Editing a nanobody against very short patch repair endonuclease

Target, very short patch repair endonuclease from Pseudomonadota: MGSFNLPTTPQRSRIMSAIRGRDNISTERRMVKILRSQKISGWRRHMKLPGSPDFAFPVGHVAVFVHGCFWHGCPRCYKEPRSNVEYWREKIARNRKRDAKVARQLRRLSWRVLSFWEHSLGDADAVAARIRRALINRLG

Starting nanobody, numbered sequentially along the chain: QVQLVESGGGLVQPGGRLRLSCAASGFTSSIQVMQWYRQSPGTERELVAAINLETGGTDYGDSVKGRFTISRDNAKTTVYLEMNSLKPEDTATYYCSALTITSTYWGRGTQVTVSS

Backbone model:
Amino acid sequence: MGSFNLPTTPQRSRIMSAIRGRDNISTERRMVKILRSQKISGWRRHMKLPGSPDFAFPVGHVAVFVHGCFWHGCPRCYKEPRSNVEYWREKIARNRKRDAKVARQLRRLSWRVLSFWEHSLGDADAVAARIRRALINRLG
Amino acid sequence: QVQLVESGGGLVQPGGRLRLSCAASGFTSSIQVMQWYRQSPGTERELVAAINLETGGTDYGDSVKGRFTISRDNAKTTVYLEMNSLKPEDTATYYCSALTITSTYWGRGTQVTVSS
């Protein structure tokens, strides 16, 4: 076998979009379960804000992101893939840089930014407490 | 036993006024924020107004700014929602909610209907 059969850029983009989409649906469902079980309301999904936060609280101006541990290189959970190492390192680095830029943009618009790692969603009480504290602090 | 009891709902004509009350009782931890939400059939529950019981700081949903006012009594056990210039779009069940650091509590709701 004389050449690698790596996906082309368009094919790679489609594969990565499908994986990201599936992970986003899973983390979004987990957060919705937390918010509902903790009886927290007032959140909206898909608000038109910088970075398209997974959830936003329009009253209180709190934006919530849930980061996939793989896609964003969680220090605790991330294990570097055995193949395409440079691709994944670059992808993680771009995602981290974009996350920081988005957070700055939102803060300039007077939004409080909360970020959660996917793995932290296992502790629903801790997640809810962070959200409640943010909402409380936004009112003075 | 923790309770939030809403009152003051009813039927009113467009342009009318109503005052909702929410009495809190049975709380063992300090309530930090009290809120009013509303929900019409087939819609998502919408936060209408919030007040920080310690600071008096308030915030409002865009659709009610300038028309609704949230306030608290001196004992910080009752909050009010003064609703002015009511529109048919304000028709909903209005729910009181209380936030502590560890928990969120809900009342049973009171119906507000704005119709000619």
């Amino acid at each position: 076998m004389g050449s690698f059969n790596l996906p082309t850029t368009p094919q790679r983009s489609r594969i990565m979009s499908a994986i990201r989409g599936r992970d986003n649906i899973s983390t979004e469902r987990r957060m919705v379960k937390i918010l509902r079980s903790q009886k927290i309301s007032g959140w909206r999904r898909h608000m038109k804000l910088p970075g398209s936060p997974d959830f936003a609280f329009p009253v209180g101006h709190v934006a919530v992101f849930v980061h996939g541990c793989f896609w964003h290189g969680c220090p605790r959970c991330y294990k570097e893939p055995r193949s395409n190492v440079e691709y994944w390192r670059e992808k993680i680095a771009r995602n981290r840089k974009r996350d920081a830029k988005v957070a700055r943009q939102l803060r300039r618009l007077s939004w409080r930014v909360l970020s959660f790692w996917e793995h932290s969603l296992g502790d629903a009480d801790a997640v809810a407490a962070r959200i409640r504290r943010a909402l409380i602090n936004r009112l003075g | 036993q923790v309770q939030l009891v809403e009152s003051g709902g009813g039927l009113v004509q467009p342009g009318g006024r109503l005052r909702l009350s929410c009495a809190a009782s049975g709380f063992t931890s300090s309530i930090q924020v009290m809120q009013w939400y509303r929900q019409s059939p087939g819609t998502e529950r919408e936060l209408v107004a919030a007040i920080n019981l310690e600071t008096g700081g308030t915030d409002y949903g865009d659709s009610v700014k300038g028309r609704f006012t949230i306030s608290r009594d001196n004992a910080k056990t009752t909050v009010y929602l003064e609703m002015n210039s009511l529109k048919p779009e304000d028709t909903a069940t209005y729910y009181c909610s209380a936030l502590t650091i560890t928990s969120t509590y809900w009342g049973r709701g009171t119906q507000v209907t704005v119709s000619s």

The structures here were all modeled, so every effect on binding is a prediction and not a measurement.

Step 1. L99A shortened a leucine in the binder's CDR3 that only grazed the target's I136. The variant was expected to be a far weaker binder than the starting design, which remained the running best. It could not be placed on the target with confidence. So faint a contact hardly explains the loss, but the leucine's bulk may have supported the loop or helped fill the interface.

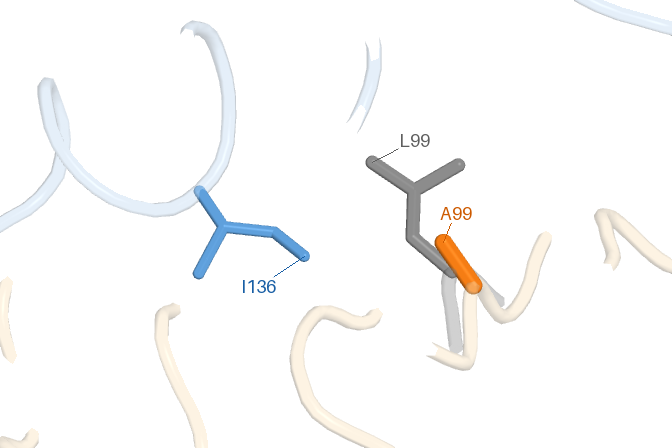
L99A beside the target's I136, with the old side chain in gray, the new one in orange and target residues in blue. These views use one predicted model apiece and draw its polar contacts as dashes; the discussion ignores those that don't recur across predictions.

Step 2. Q32D put an acid in CDR1, where the glutamine had rested against the target's I136. The design ranked higher and became the running best. D32 kept that contact, while CDR3 gained some: L99 now met the target's R132, and I101 met R133 and I136. The binder's Y37 lost contact with the target's G42. A negative charge may suit this arginine-rich helix, though no salt bridge appeared, and the shorter side chain may simply have let CDR3 settle closer.

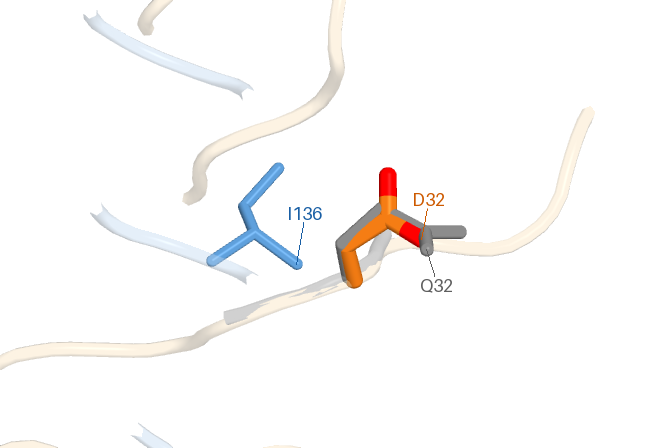
Q32D and the target's I136.

Step 3. L99I changed the shape of the CDR3 leucine, which by now lay against the target's R132 and I136. This was predicted to be harmful and was dropped. I99 touched the same residues, so the contacts alone did not explain the difference. Isoleucine is just as hydrophobic but branches next to the backbone, which may have fitted less well.

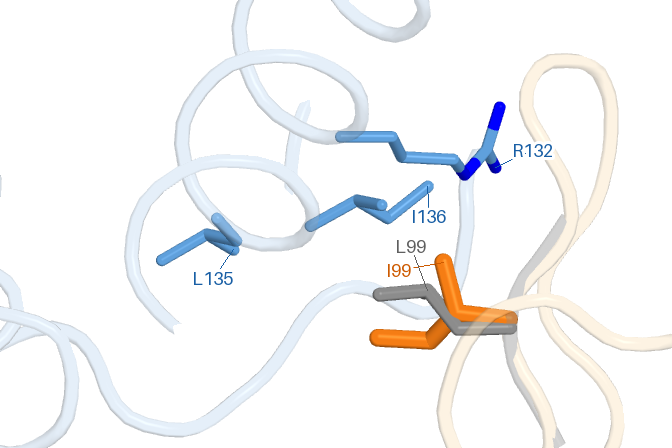
L99I with the target's R132, L135 and I136.

Step 4. L99G removed the side chain that sat on the target's R132 and I136. The result ranked far below the running best, and no reliable binding arrangement emerged. Glycine offers no packing surface and loosens a loop. Together with alanine and isoleucine, it suggested that this position needed both the size and the shape of leucine.

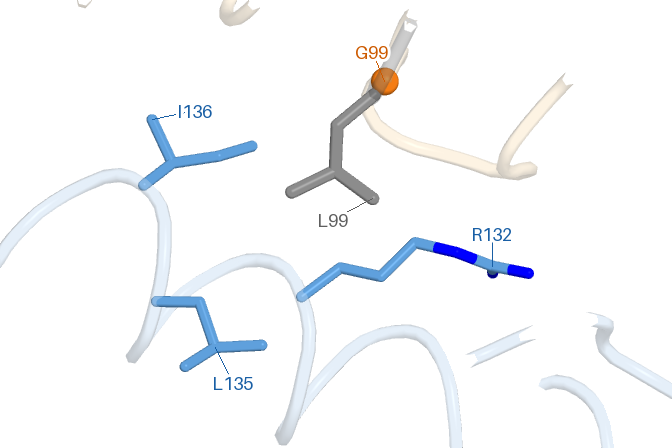
L99G overlaid on the earlier design's pose, with the target's R132, L135 and I136.

Step 5. N52I replaced a polar CDR2 residue lying against the target's L139 with a branched hydrophobic one. A much weaker binder was expected, and N52 stayed. The nanobody was modeled in a different pose, with I52 against the target's N84, Y87 and W88. Isoleucine might seem a natural partner for leucine, but the original site may have needed a compact polar residue here.

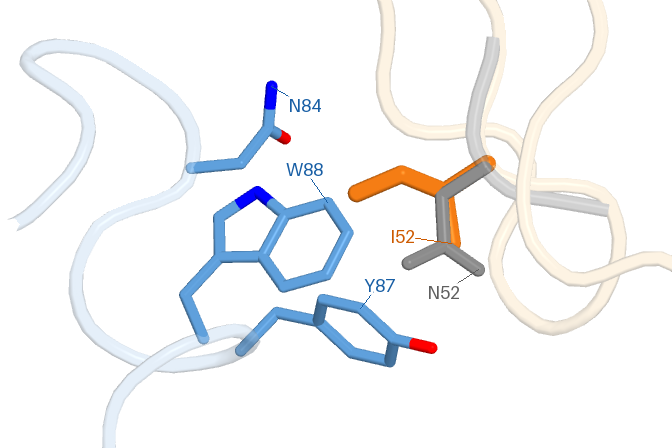
N52I with the target's N84, Y87 and W88, the old binder overlaid on the new pose.

Step 6. T100Q lengthened a CDR3 residue that only brushed the target's R132 and I136. It was predicted to be helpful and joined Q32D in the running best. Q100 stayed just as marginal, and the binder's I101 lost its contact with the target's I136, so the contacts gave no reason for the gain. Perhaps a flexible side chain without threonine's branch suited the loop's conformation.

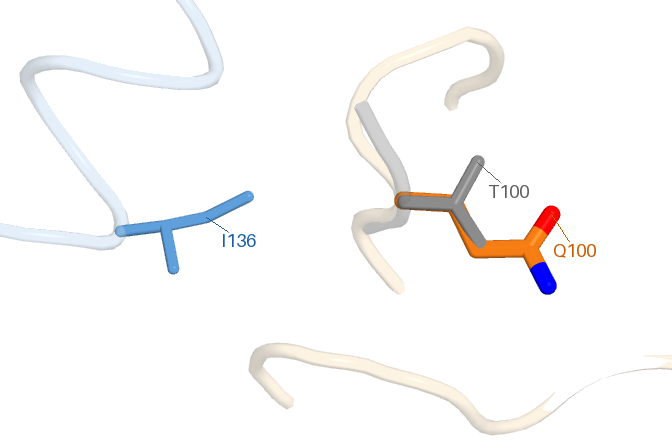
T100Q near the target's I136.

Step 7. T58Q made the same swap in CDR2, at a residue with little more than a glancing contact to the target's L139. The design ranked about level with the running best, and the edit was not kept. Q58 remained peripheral, although the binder's N52 gained a hydrogen bond to the backbone of the target's I136. An extra modeled bond did not by itself mean a better design.

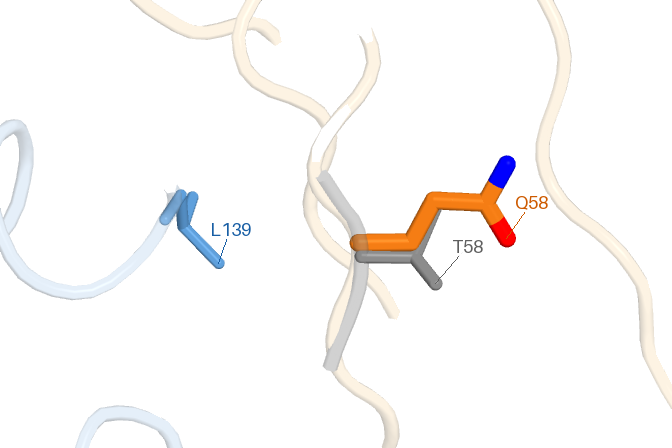
T58Q near the target's L139.

Step 8. Q100P put proline at the CDR3 position that skimmed the target's R132 and I136. The prediction was that this would be very harmful, so Q100 stayed. The complex could not be modeled with confidence. Proline restricts the backbone and removes its amide hydrogen, which probably distorted a loop whose neighboring residues gripped the target's helix.

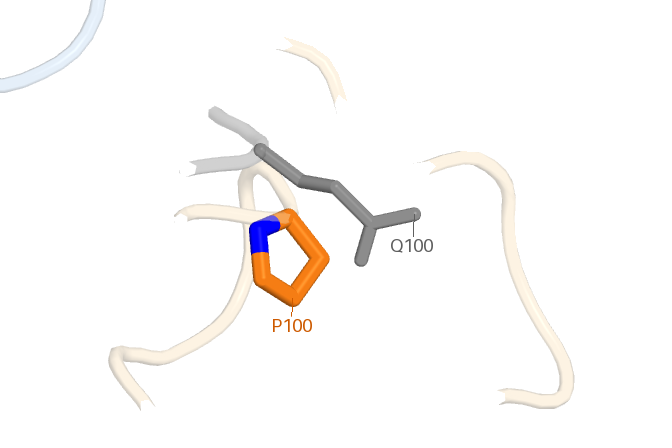
Q100P, with no target residue close enough to be drawn.

Step 9. T55S took a methyl group from a CDR2 threonine that hydrogen-bonded to the backbone of the target's L139 and touched G140. The edit was predicted to be harmless but no improvement, and was left out. S55 kept the hydrogen bond and lost the G140 contact. Both residues carry a hydroxyl, and the methyl apparently added little.

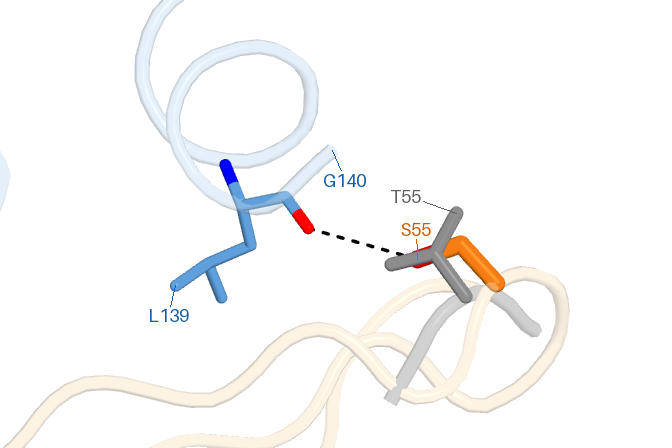
T55S with the target's L139 and G140.

Step 10. I101F enlarged a CDR3 residue that nestled against the target's A129 and R133 while its backbone hydrogen-bonded to R132. This variant ranked far lower and was discarded. No dependable pose was found. A rigid aromatic ring was probably a poor fit for the space against the helix.

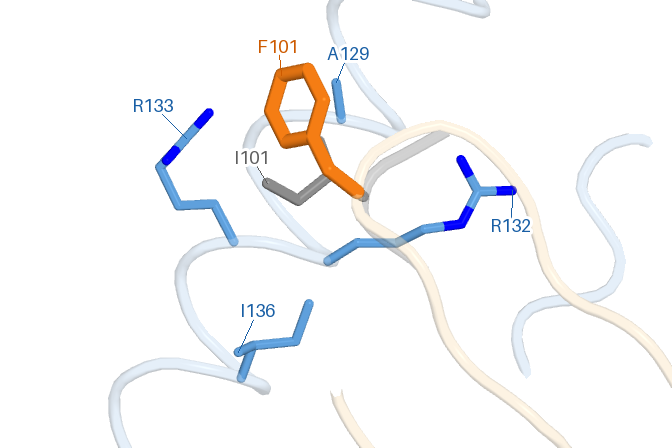
I101F with the target's A129, R132, R133 and I136.

Step 11. T102S trimmed the next CDR3 residue, whose backbone also hydrogen-bonded to the target's R132. Predicted binding was about unchanged, and the running best kept T102. Serine preserved the bond, as makes sense for an interaction that did not use the side chain.

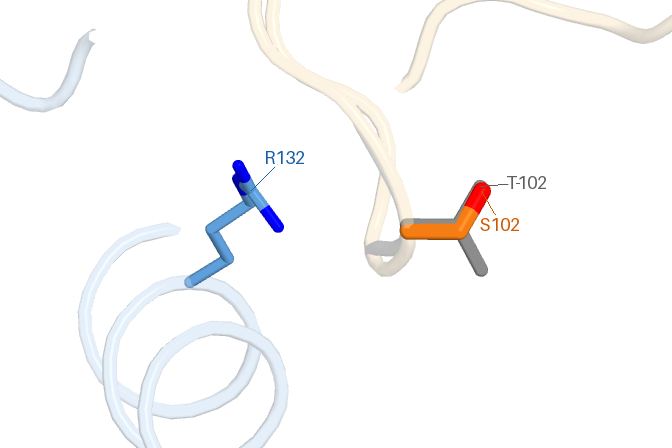
T102S and the target's R132.

Step 12. I101L moved the branch point of the CDR3 isoleucine that sat on the target's A129 and R133 and bonded through its backbone to R132. The variant was expected to be a weaker binder and was not carried forward. L101 kept the hydrogen bond and the R133 contact but traded A129 for I136. As with phenylalanine, being hydrophobic was not enough, and isoleucine's shape seemed to fit best.

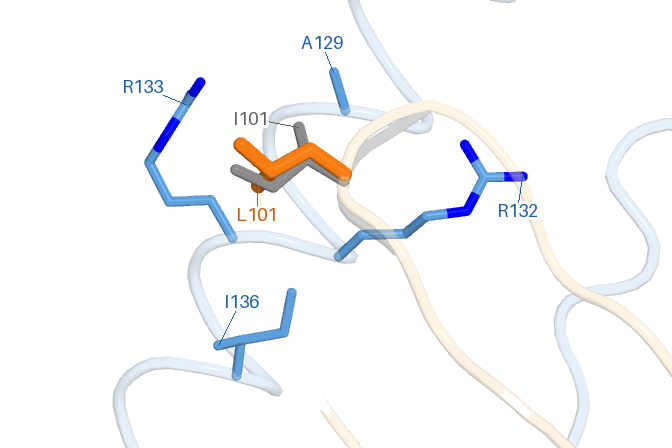
I101L with the target's A129, R132, R133 and I136.

Step 13. S103G removed a small CDR3 side chain that hardly reached the target's R132. It ranked neither higher nor lower to any real degree, and S103 stayed. G103 was equally marginal. The binder's T102 lost its backbone bond to the target's R132, while N52 gained a bond to the backbone of the target's I136. These shifts may have offset each other, or each may have mattered little.

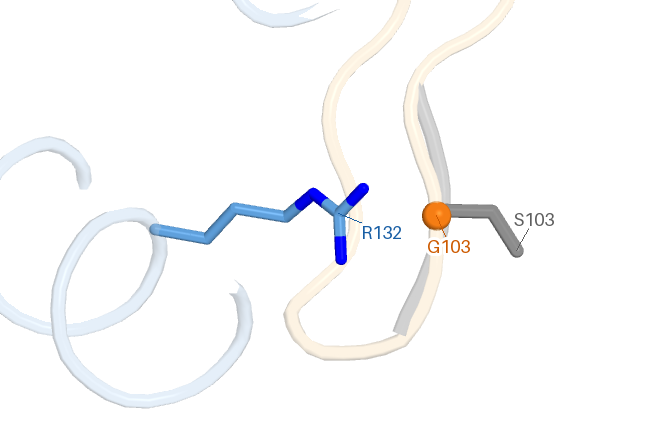
S103G near the target's R132.

Step 14. D59K reversed the charge of a CDR2 residue that touched the target's V59 and hydrogen-bonded to the backbone of its G60. The variant was expected to be a stronger binder and took over as the running best. K59 gave up that bond but lay against both V59 and L139 of the target. The binder's L47 and A50 also picked up contacts with L139, while N52 shifted from L139 to G140 and T55 lost its bond to the L139 backbone. Lysine's long hydrocarbon stem probably helped enclose the target's leucine, outweighing the lost hydrogen bonds, though charge may have contributed too.

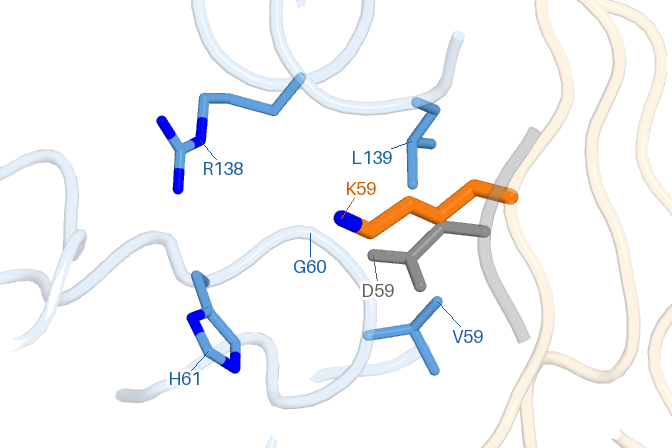
D59K with the target's V59, G60, H61, R138 and L139.

Step 15. T104Y placed a large aromatic in CDR3, where threonine had touched the target's K39 and hydrogen-bonded to R132. It was predicted to be very harmful and was rejected. Y104 lay on the target's K39 and I40 but made no bond to R132. The binder's L99 gained a contact with the target's L135, and I101 lost A129. The added packing apparently could not make up for the missing bond and the disturbed loop.

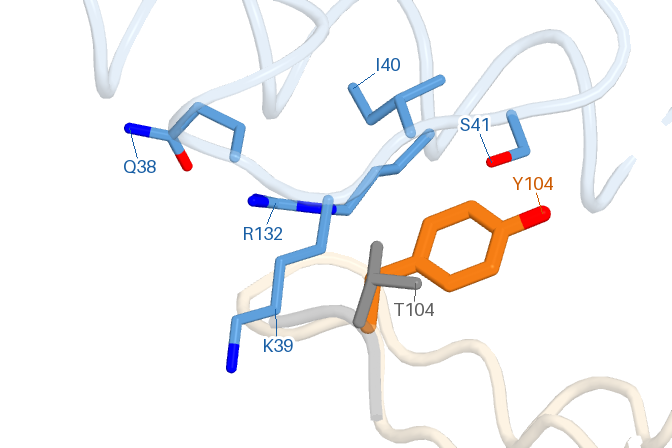
T104Y with the target's Q38, K39, I40, S41 and R132.

Step 16. N52Y enlarged the CDR2 asparagine, which now rested on the target's G140. The design ranked much lower, leaving the running best as it was. No trustworthy placement was obtained. Like isoleucine, tyrosine is bulkier and more hydrophobic than asparagine, reinforcing the inference that this spot suited a small polar residue.

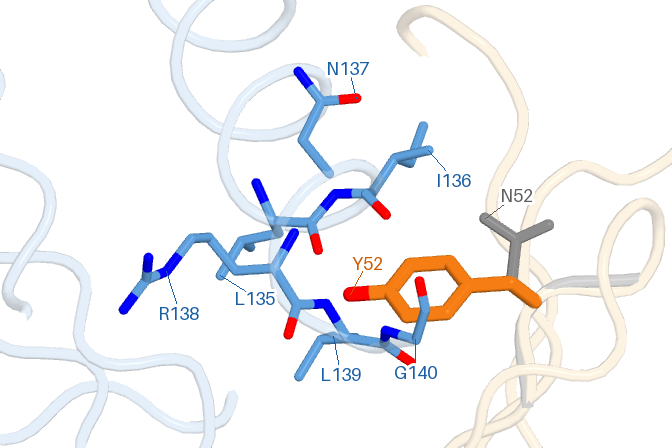
N52Y overlaid on the earlier design's pose, with the target's L135 through G140.

Step 17. A50R put a long, charged side chain in CDR2, where alanine sat against the target's L139. The variant was expected to be a far weaker binder and was set aside. It yielded no convincing pose. Arginine probably crowded the space that the target's leucine occupied and brought charge into a hydrophobic patch.

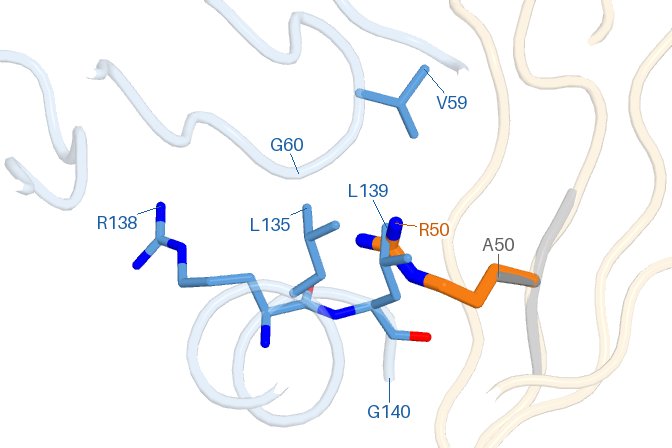
A50R overlaid on the earlier design's pose, with the target's V59, G60, L135, R138, L139 and G140.

The best design overall came from step 14 and carried Q32D, T100Q and D59K. It ranked far higher than the start, and its interface was predicted with confidence.

Final sequence: QVQLVESGGGLVQPGGRLRLSCAASGFTSSIDVMQWYRQSPGTERELVAAINLETGGTKYGDSVKGRFTISRDNAKTTVYLEMNSLKPEDTATYYCSALQITSTYWGRGTQVTVSS

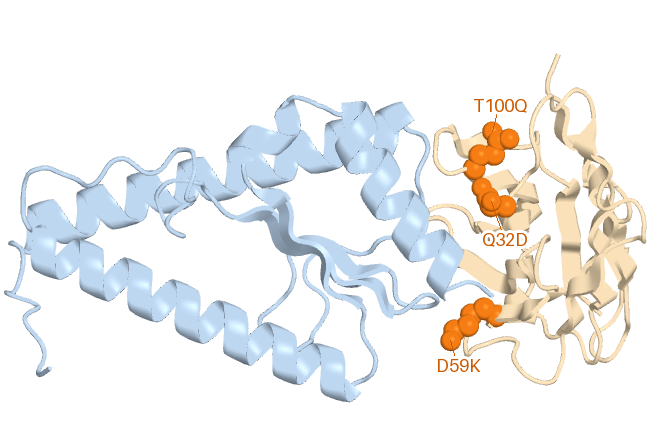
The whole final complex, with the target in pale blue, the binder in pale orange and the side chains that differ from the start as orange spheres.

The predictions favored a binder that fitted closely along the target's helix from A129 to I136. That meant leucine at 99 against the target's R132 and I136, and isoleucine at 101 against its A129, with even their isomers ranking lower. The binder's D32 and V33 also covered I136, and aspartate was preferred to glutamine at 32. The target's R132 was held by hydrogen bonds from T104 and the backbones of I101 and T102. Glutamine was favored at 100, while 102 tolerated serine and 103 glycine.

Around the target's V59 and L139, the models favored hydrocarbon packing from the binder's L47, a small A50 and the long stem of K59, with a compact, polar N52 beside the target's G140. The conservative edits at binder positions 55 and 58 made little difference. The framework residues Y37 and W106 hydrogen-bonded to the backbones of the target's S41 and K39, respectively, though neither was varied. The changes to avoid, by these predictions, were shrinking 99, putting proline at 100, and adding bulky side chains at 50, 52, 101 or 104.